# Mutating a minibinder against an ABM domain-containing protein

Target, an ABM domain-containing protein from Chloroflexota: MPIYKTARFQVREDAIEIAKVAIETFVATVKAKEPKTLYYTSWQERDGPSRFLHHFAFEDEVAEQFHRETEWVQEFVSILYPTLVSDGVEFIDYIAVATTQR

Starting binder: NNEREAWRIRAHIRIIERVIERLREKIEKGEVDENDLKAVEYLLRMVKRLMKKAKGIGNKELYRILKRLYRALKKVRRRIEKRIKD

Folding the sequences together gives this model.
């Protein structure tokens, strides 16, 4: 059963650029090294550029656990979390309803 | 422990180097603004903290790398400041 999640967070105004570079590096690594991560998408709010939404999915719970245990996730967290204005990242789990994607 | 701290410092260095490269490209294109200056000032504070950590664990190699990054960031800041004031 696929696992669908979002991560929502807000970055300090002076740390937006380093956060974006860290996100880009992380997502590229996920694409290259996590074949069972179905997708990982990062969005920056257009009118509130300090706010970000990550939408991602895993093939199953085994894939999710693999992702959590990778060194590149730990590297990303170590760089991103100090950039946040508030208490961390809001994670929400979802049940898929419909999509135009294959 | 010292090995895990060194690993975190190296991860930061890779990202900082990419940010510097991106800022240099923006400078060449004349696309820098006040937000880029804020980003450089954030990075200068971050590198200074990382230098203290590298010194605290006795890692002279990482300290020297971070010192070079600090100097590079100061040069980038000066270039951005000139572009913004004009």
């Amino acid at each position: 059963m696929p696992i669908y999640k979002t991560a929502r967070f807000q970055v300090r105004e002076d740390a937006i650029e380093i956060a974006k570079v860290a996100i880009e590096t992380f997502v590229a690594t996920v694409k290259a090294k996590e074949p069972k991560t179905l997708y990982y998408t990062s969005w920056q709010e257009r009118d509130g550029p300090s706010r970000f939404l990550h939408h991602f999915a895993f093939e199953d719970e085994v894939a999710e656990q693999f992702h959590r245990e990778t060194e590149w996730v730990q590297e990303f967290v170590s760089i991103l979390y100090p950039t946040l204005v508030s208490d961390g990242v809001e994670f929400i789990d979802y049940i898929a309803v419909a999509t135009t994607q294959r | 422990n010292n090995e895990r701290e060194a690993w975190r410092i190296r991860a930061h260095i890779r990202i900082i180097e990419r940010v510097i490269e991106r800022l240099r490209e923006k400078i060449e294109k004349g696309e820098v603004d006040e937000n880029d200056l804020k980003a450089v000032e954030y990075l200068l504070r971050m590198v200074k903290r990382l230098m203290k950590k590298a010194k605290g664990i006795g890692n002279k190699e990482l300290y020297r790398i971070l010192k070079r990054l600090y100097r590079a960031l100061k040069k980038v800041r000066r270039r951005i400041e000139k572009r913004i004031k004009d």

None of these binders was made or tested, and all structures and binding effects are computed predictions.

## 1. K38S+Y42E

In the binder's second helix, K38 formed a salt bridge with target E13 and touched D14, while Y42 lay against target D14, A15 and I18. When K38S+Y42E was modeled, the complex was greatly destabilized, so the starting design remained the current lead. S38 lost the bridge. E42 paired with target R12 but sat near the like-charged D14, and the first helix lost hydrophobic contacts. An acid was probably a poor substitute for a ring here.

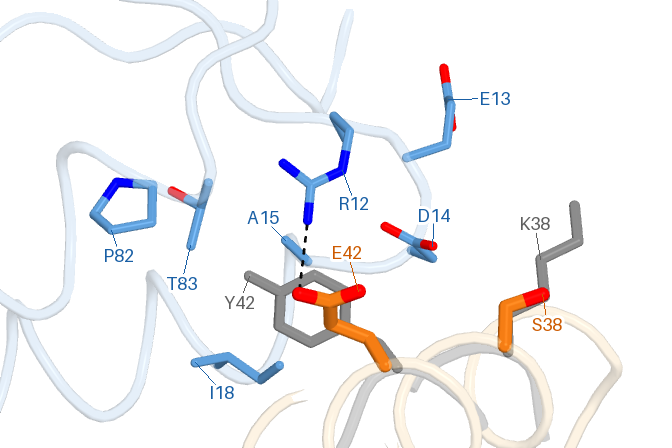
K38S+Y42E near target R12, E13, D14, A15 and I18, with old side chains gray, new ones orange and target residues blue. Throughout, dashed lines are the polar contacts of just the one model drawn; the text follows the consensus of the predictions, so the two can differ.

## 2. R8N+H12M

In the first helix, R8 grazed target S78, and H12 rested on target S78 and I79. Carrying R8N+H12M, the binder was predicted to be much weaker than the current lead. N8 still only grazed S78, M12 kept just I79, and binder R4 lost its hydrogen bond to target Q74. Flexible methionine may have fitted this helical surface poorly.

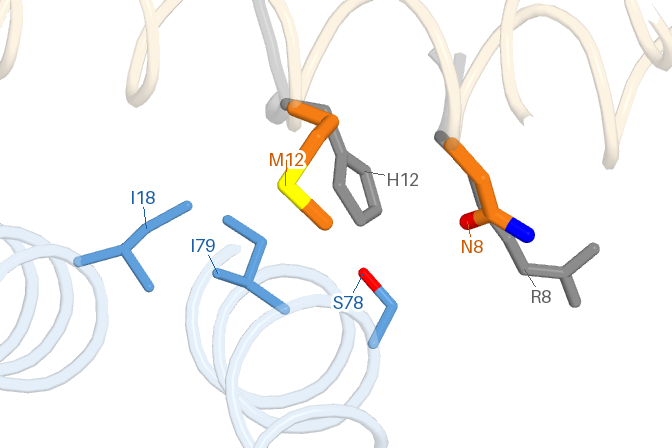
R8N+H12M near target I18, S78 and I79.

## 3. I15L+L43H

Binder I15, in the first helix, nestled among target I18, V21, A22, T25 and I79, and L43, in the second, met target I18. Computed against the target, I15L+L43H placed far below the current lead. No reliable binding geometry emerged. Reshaping one hydrophobic side chain while making another polar may have spoiled the nonpolar center of the interface.

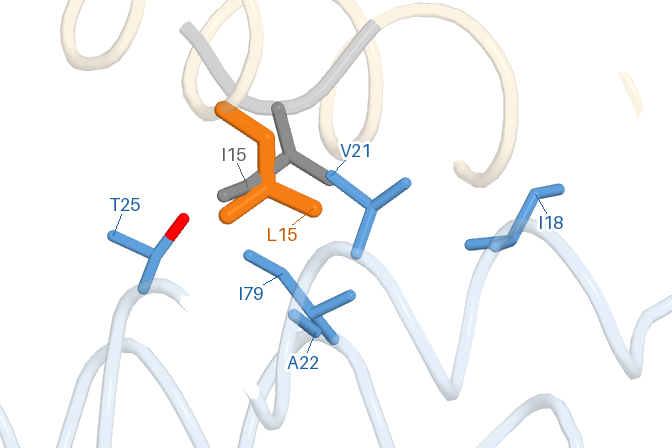
I15L among target I18, V21, A22, T25 and I79.

## 4. R4A+R22Y

At opposite ends of the first helix, R4 hydrogen-bonded to target Q74, while R22 touched target V21 and formed a salt bridge with E24. R4A+R22Y was expected to weaken the complex severely. A4 made no lasting contact, Y22 only brushed target E17, and binder D36 came near that same acid. Losing both polar anchors was the likely cost.

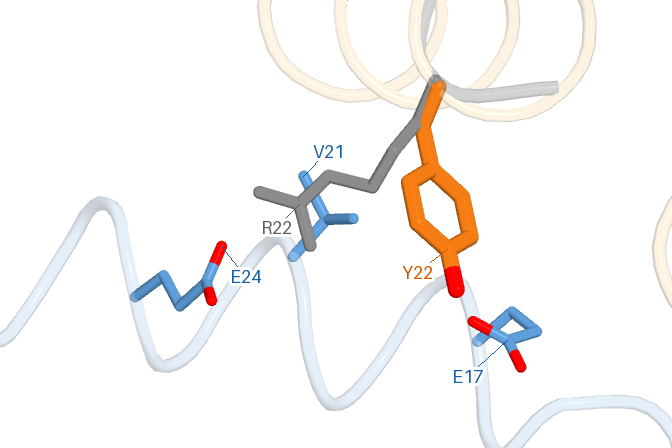
R22Y near target E17, V21 and E24.

## 5. A11G+R45N

A11, in the first helix, touched target E75. R45, in the second, bridged to target D14 but lay near the positive R12. A11G+R45N left predicted binding about where it was and was not kept. G11 skimmed target E75 and I79, and N45 had no stable partner. The attraction and repulsion at R45 may have roughly canceled, making it cheap to lose.

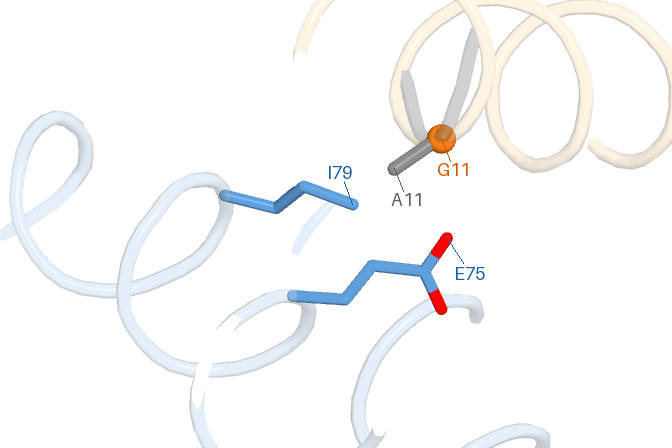
A11G beside target E75 and I79.

## 6. R4S+I15G

These mutations replaced binder R4, the hydrogen-bond partner of target Q74, and I15, which sat in the patch around target V21 and I79. The R4S+I15G variant was predicted to engage the target far less strongly than the current lead. Its placement was uncertain. Glycine has no side chain and favors helices poorly, so it plausibly left a cavity and loosened the first helix.

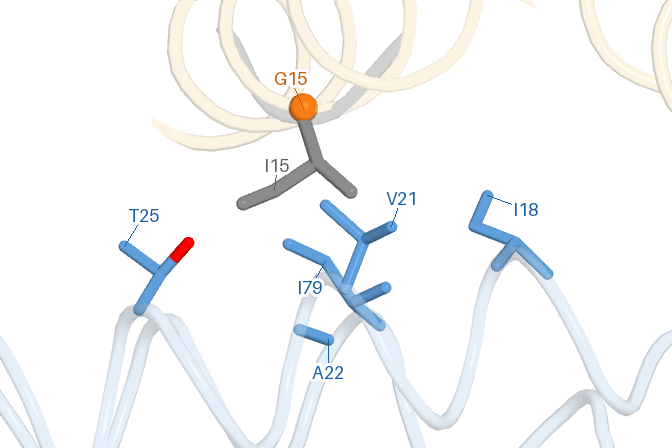
I15G, laid onto the earlier design's pose, among target I18, V21, A22, T25 and I79.

## 7. R18K+K38L

R18, in the first helix, lay against target V21 and T25 and hydrogen-bonded to T25, while K38 bridged to target E13. When R18K+K38L was modeled, the complex was essentially unaffected, and the lead stood. K18 retained only V21, and L38 only target D14. Both polar bonds therefore looked dispensable, which pointed toward Y42E as the larger problem in candidate 1.

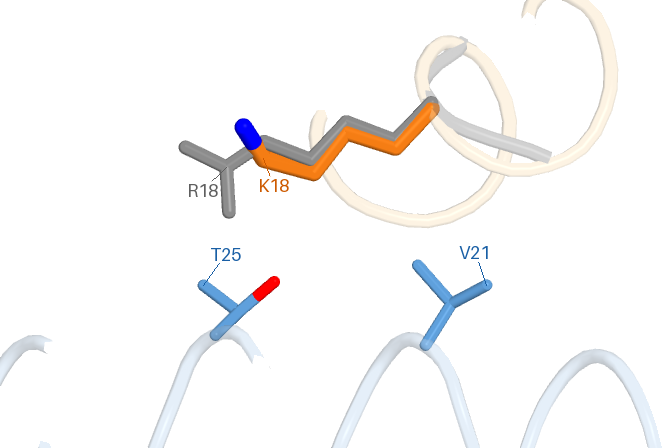
R18K beside target V21 and T25.

## 8. R4P+K38Y

Binder R4 reached target Q74, and K38 met the target's loop at E13 and D14. Carrying R4P+K38Y, the binder was predicted to be weaker than the current lead. P4 made no persistent contact, and Y38 touched only D14. Since L38 had lost the same salt bridge with little apparent cost, suspicion fell on proline, which removed the Q74 bond and can distort a helix.

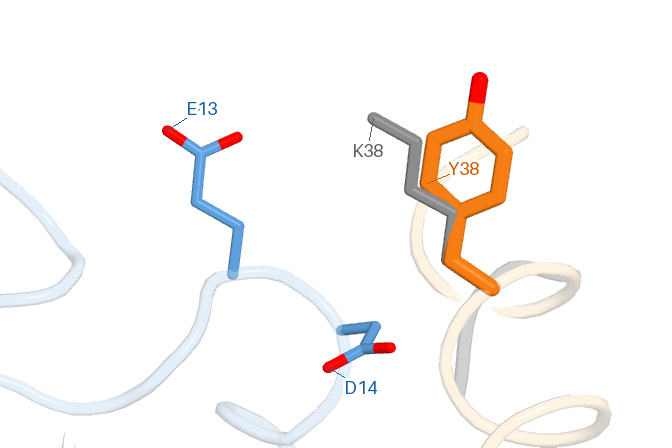
Y38 from K38Y beside target E13 and D14.

## 9. R18I+A39T

Binder R18 contacted target V21 and T25, while A39, in the second helix, grazed target D14 and E17. In the calculations, R18I+A39T placed above the current lead and became the new one.

Binder I18 touched only V21, and T39 added a faint contact with target I18, although binder I15 and M46 lost their contacts with that residue. Isoleucine may have suited the nonpolar V21 better than a long, charged side chain, but the contacts did not clearly explain the gain, and neither mutation was tried alone.

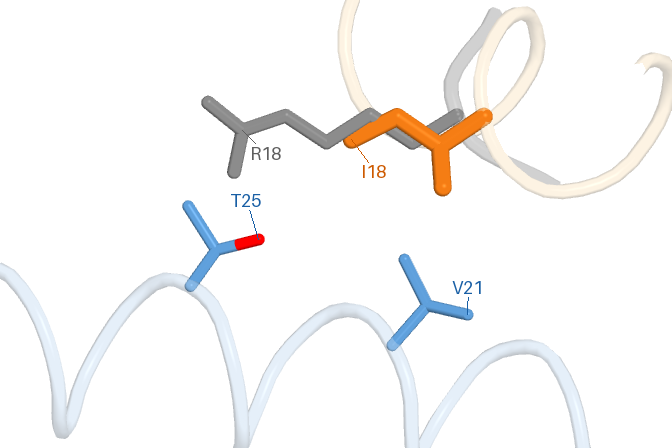
R18I beside target V21 and T25.

## 10. R4E+A11V

In the new lead, R4 only brushed target Q74, and A11 rested on target E75. R4E+A11V was expected to weaken the complex. E4 found no regular partner, while V11 reached target I79 as well as E75. Neighboring contacts shifted, with binder W7 losing target E71 and I15 losing T25. The bulkier valine may have nudged the helix, or glutamate may have been unwelcome near the target's acids.

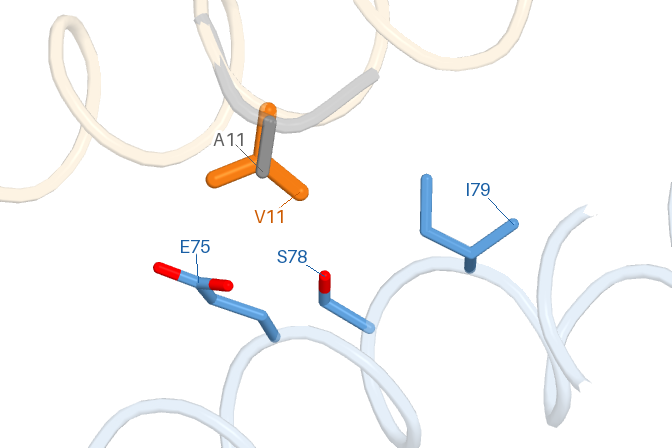
A11V near target E75, S78 and I79.

## 11. V19K+L43F

V19, in the first helix, touched target I18 and V21, and L43 met target I18 from the second. V19K+L43F pushed predicted binding sharply downward. The binder could not be placed with confidence. Lysine probably brought a charge into a nonpolar patch, and phenylalanine may have crowded it.

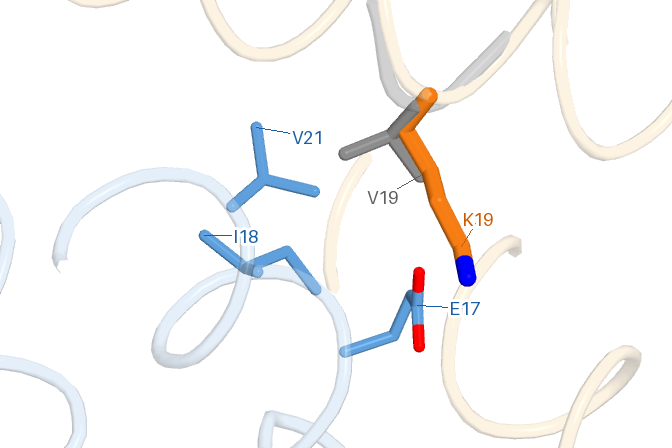
V19K, laid onto the earlier design's pose, near target E17, I18 and V21.

## 12. H12T+R22M

Binder H12 touched target S78 and I79 and, in this lead, hydrogen-bonded to the S78 backbone. R22 bridged to target E17 and E24 while lying against V21. The H12T+R22M variant was predicted to engage the target much less strongly than the current lead. T12 scarcely reached I79, and M22 kept V21 without the salt bridges. Hydrophobic contacts gained elsewhere did not compensate. Together with candidate 4, this suggested that the positive charge at position 22 mattered.

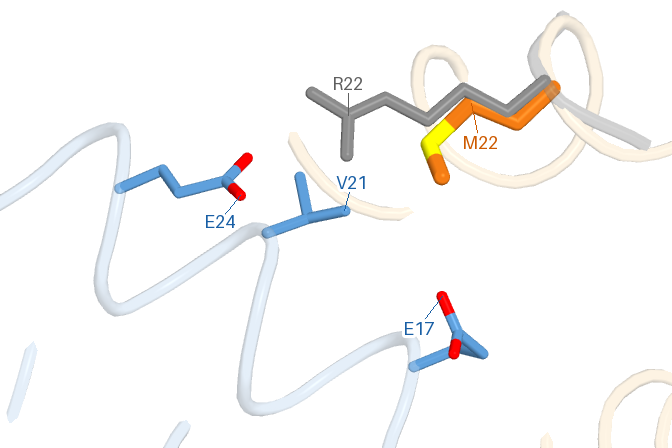
R22M near target E17, V21 and E24.

## 13. W7N+Y42K

W7, in the first helix, covered target E71 and E75, and Y42 covered target D14, A15 and I18. When W7N+Y42K was modeled, the complex was strongly destabilized. No dependable arrangement was found. Replacing both rings with polar side chains probably removed too much contact surface, and K42 may also have been repelled by target R12.

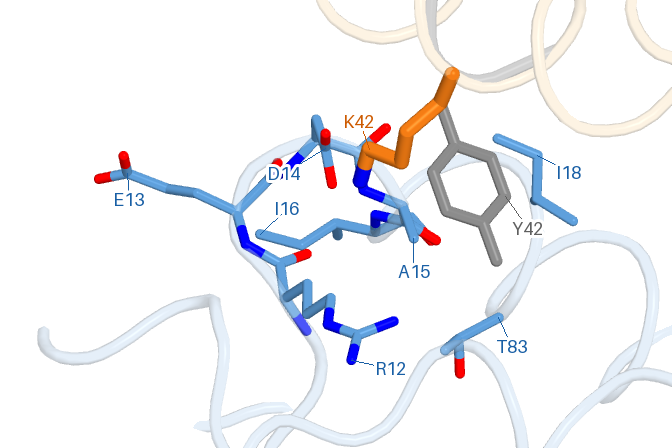
Y42K, laid onto the earlier design's pose, near target R12, D14, A15 and I18.

## 14. W7F+I18V

Binder W7 lay across target E71 and E75, and binder I18, introduced in candidate 9, touched target V21. Carrying W7F+I18V, the binder was predicted to be about as strong as the current lead, which stayed in place. F7 contacted both glutamates only lightly, and V18 kept V21. Both positions seemed to tolerate a smaller side chain of similar character.

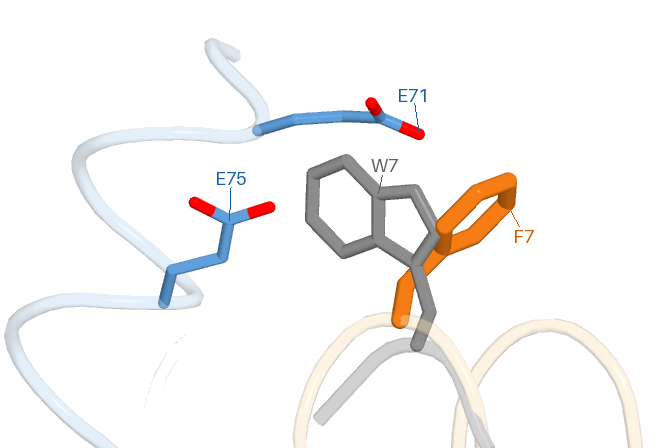
W7F beside target E71 and E75.

## 15. H12I+T39R

Binder H12 sat against target S78 and I79, while T39 skimmed target D14, E17 and I18. Computed against the target, H12I+T39R placed far below the current lead. Its binding geometry was unresolved. Arginine might seem a good match for the nearby acids, but it may have been too large for a site previously held by alanine and threonine. Branched isoleucine could also have fitted badly.

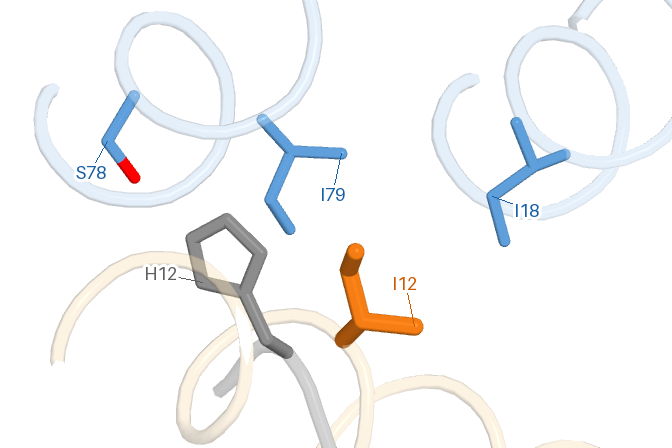
H12I near target I18, S78 and I79.

## 16. I15L+Y42F

In the current lead, I15 touched target V21 and T25, and Y42 touched target D14, A15 and I18. I15L+Y42F was expected to weaken the complex greatly. Yet F42 kept the same partners, and L15 added target A22 and I79, although binder H12 slipped off target S78. The contacts did not explain so large a drop. Isoleucine's shape or tyrosine's hydroxyl may have mattered more than these conservative swaps suggested.

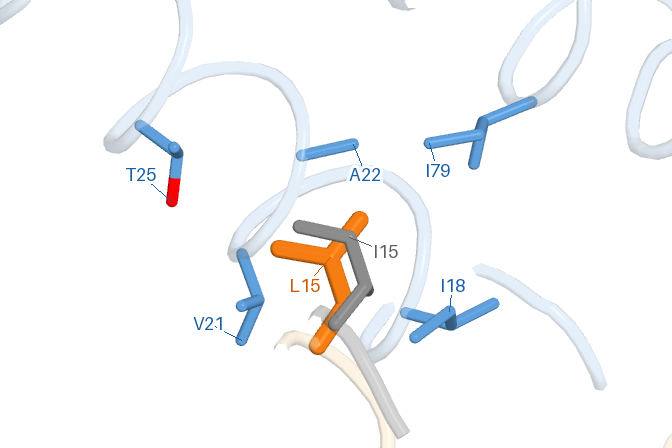
I15L among target I18, V21, A22, T25 and I79.

## 17. Y42I+L43I

These second-helix neighbors both touched target I18, with Y42 also reaching target D14 and A15. Y42I+L43I drove predicted binding steeply downward. The model gave no trustworthy placement. Adjacent residues branched close to the backbone may have strained the helix or fitted poorly, so hydrophobicity alone seemed insufficient.

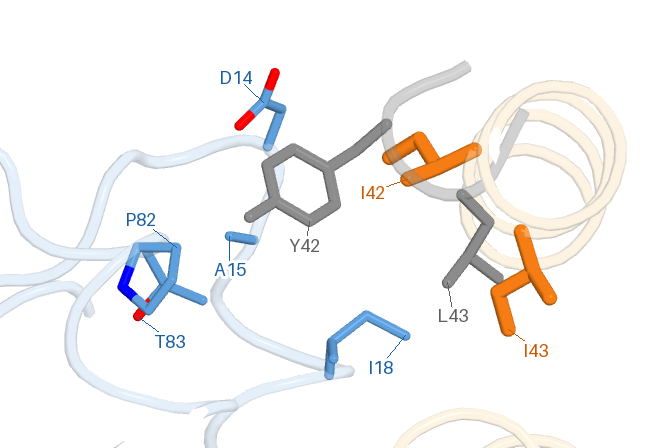
Y42I+L43I near target D14, A15, I18, P82 and T83.

## 18. H12T+Y42V

Binder H12 met target S78 and I79, and Y42 spanned target D14, A15 and I18. The H12T+Y42V variant was predicted to engage the target less strongly than the current lead. T12 kept only I79, and V42 lost A15, while binder T39 and M46 settled against target I18. That may have partly offset the missing ring. This drop was milder than in candidate 12, which shared H12T, suggesting that R22M cost more than Y42V.

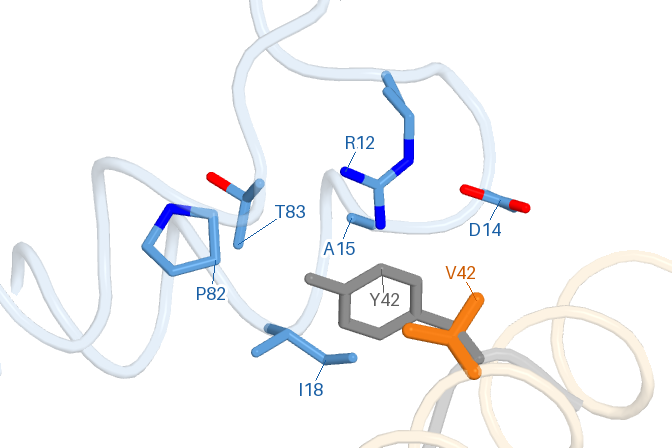
Y42V near target R12, D14, A15 and I18.

## 19. R8L+H12A

Binder R8 only grazed target S78, while H12, a helical turn away, touched target S78 and I79 and bonded to the S78 backbone. When R8L+H12A was modeled, the complex was stabilized, and this candidate became the lead.

L8 lay against target E75 and S78, and A12 lightly touched I79. Binder W7 gained target Q74, and I15 regained I79. Leucine and alanine both favor helices, and together they may have let the first helix sit more snugly. The histidine's hydrogen bond was evidently dispensable in this setting, though the credit belonged to the pair.

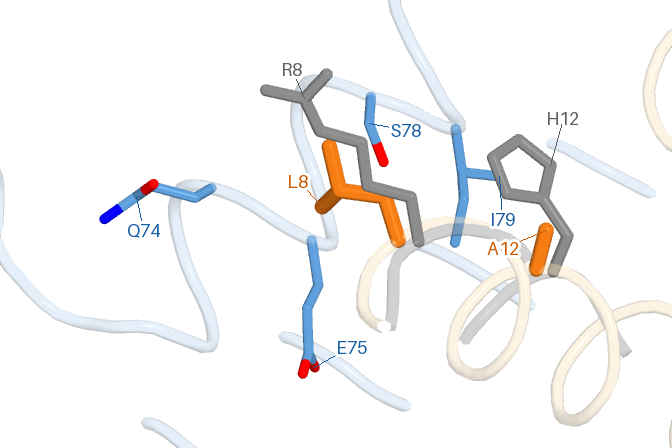
R8L+H12A near target Q74, E75, S78 and I79.

## The final design

The best design carried R8L+H12A+R18I+A39T. It was predicted to bind far better than the start, with a confidently modeled interface.

Final binder: NNEREAWLIRAAIRIIEIVIERLREKIEKGEVDENDLKTVEYLLRMVKRLMKKAKGIGNKELYRILKRLYRALKKVRRRIEKRIKD

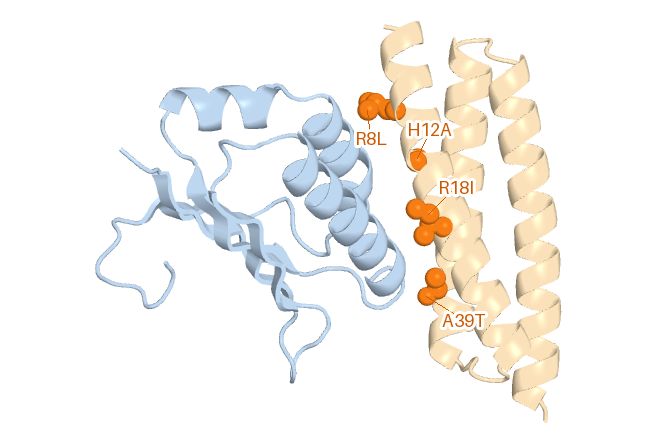
The final complex, with the target pale blue, the binder pale orange and side chains that differ from the start shown as orange spheres.

## What this target wants

Because mutations came in pairs, preferences at single positions remained inferences. The predictions favored a closely fitted hydrophobic center, with binder I15, V19 and L43 covering the helical patch formed by target I18, V21, T25 and I79. Binder Y42 extended that cover to the loop at target D14 and A15. Every candidate that altered one of these binder residues fared worse, even with similar side chains.

Along the target helix bearing E71 to S78, the predictions favored an aromatic residue at binder position 7, leucine at 8 paired with alanine at 12, and a small residue at 11. Isoleucine or valine suited binder position 18, beside target V21, and threonine suited 39, where isoleucine at 18 accompanied it.

At the rim, they favored keeping binder R22 opposite target E24 and, more tentatively, R4 opposite Q74. Binder R14 bridged to target E75 in both the starting and final designs but was never mutated. The salt bridges from binder K38 and R45 appeared optional.

The predictions argued against charge at binder positions 19 and 42, glycine at 15, proline at 4, and added bulk at 11, 39 or 43. They favored fit over extra contacts, which did not by themselves improve modeled binding.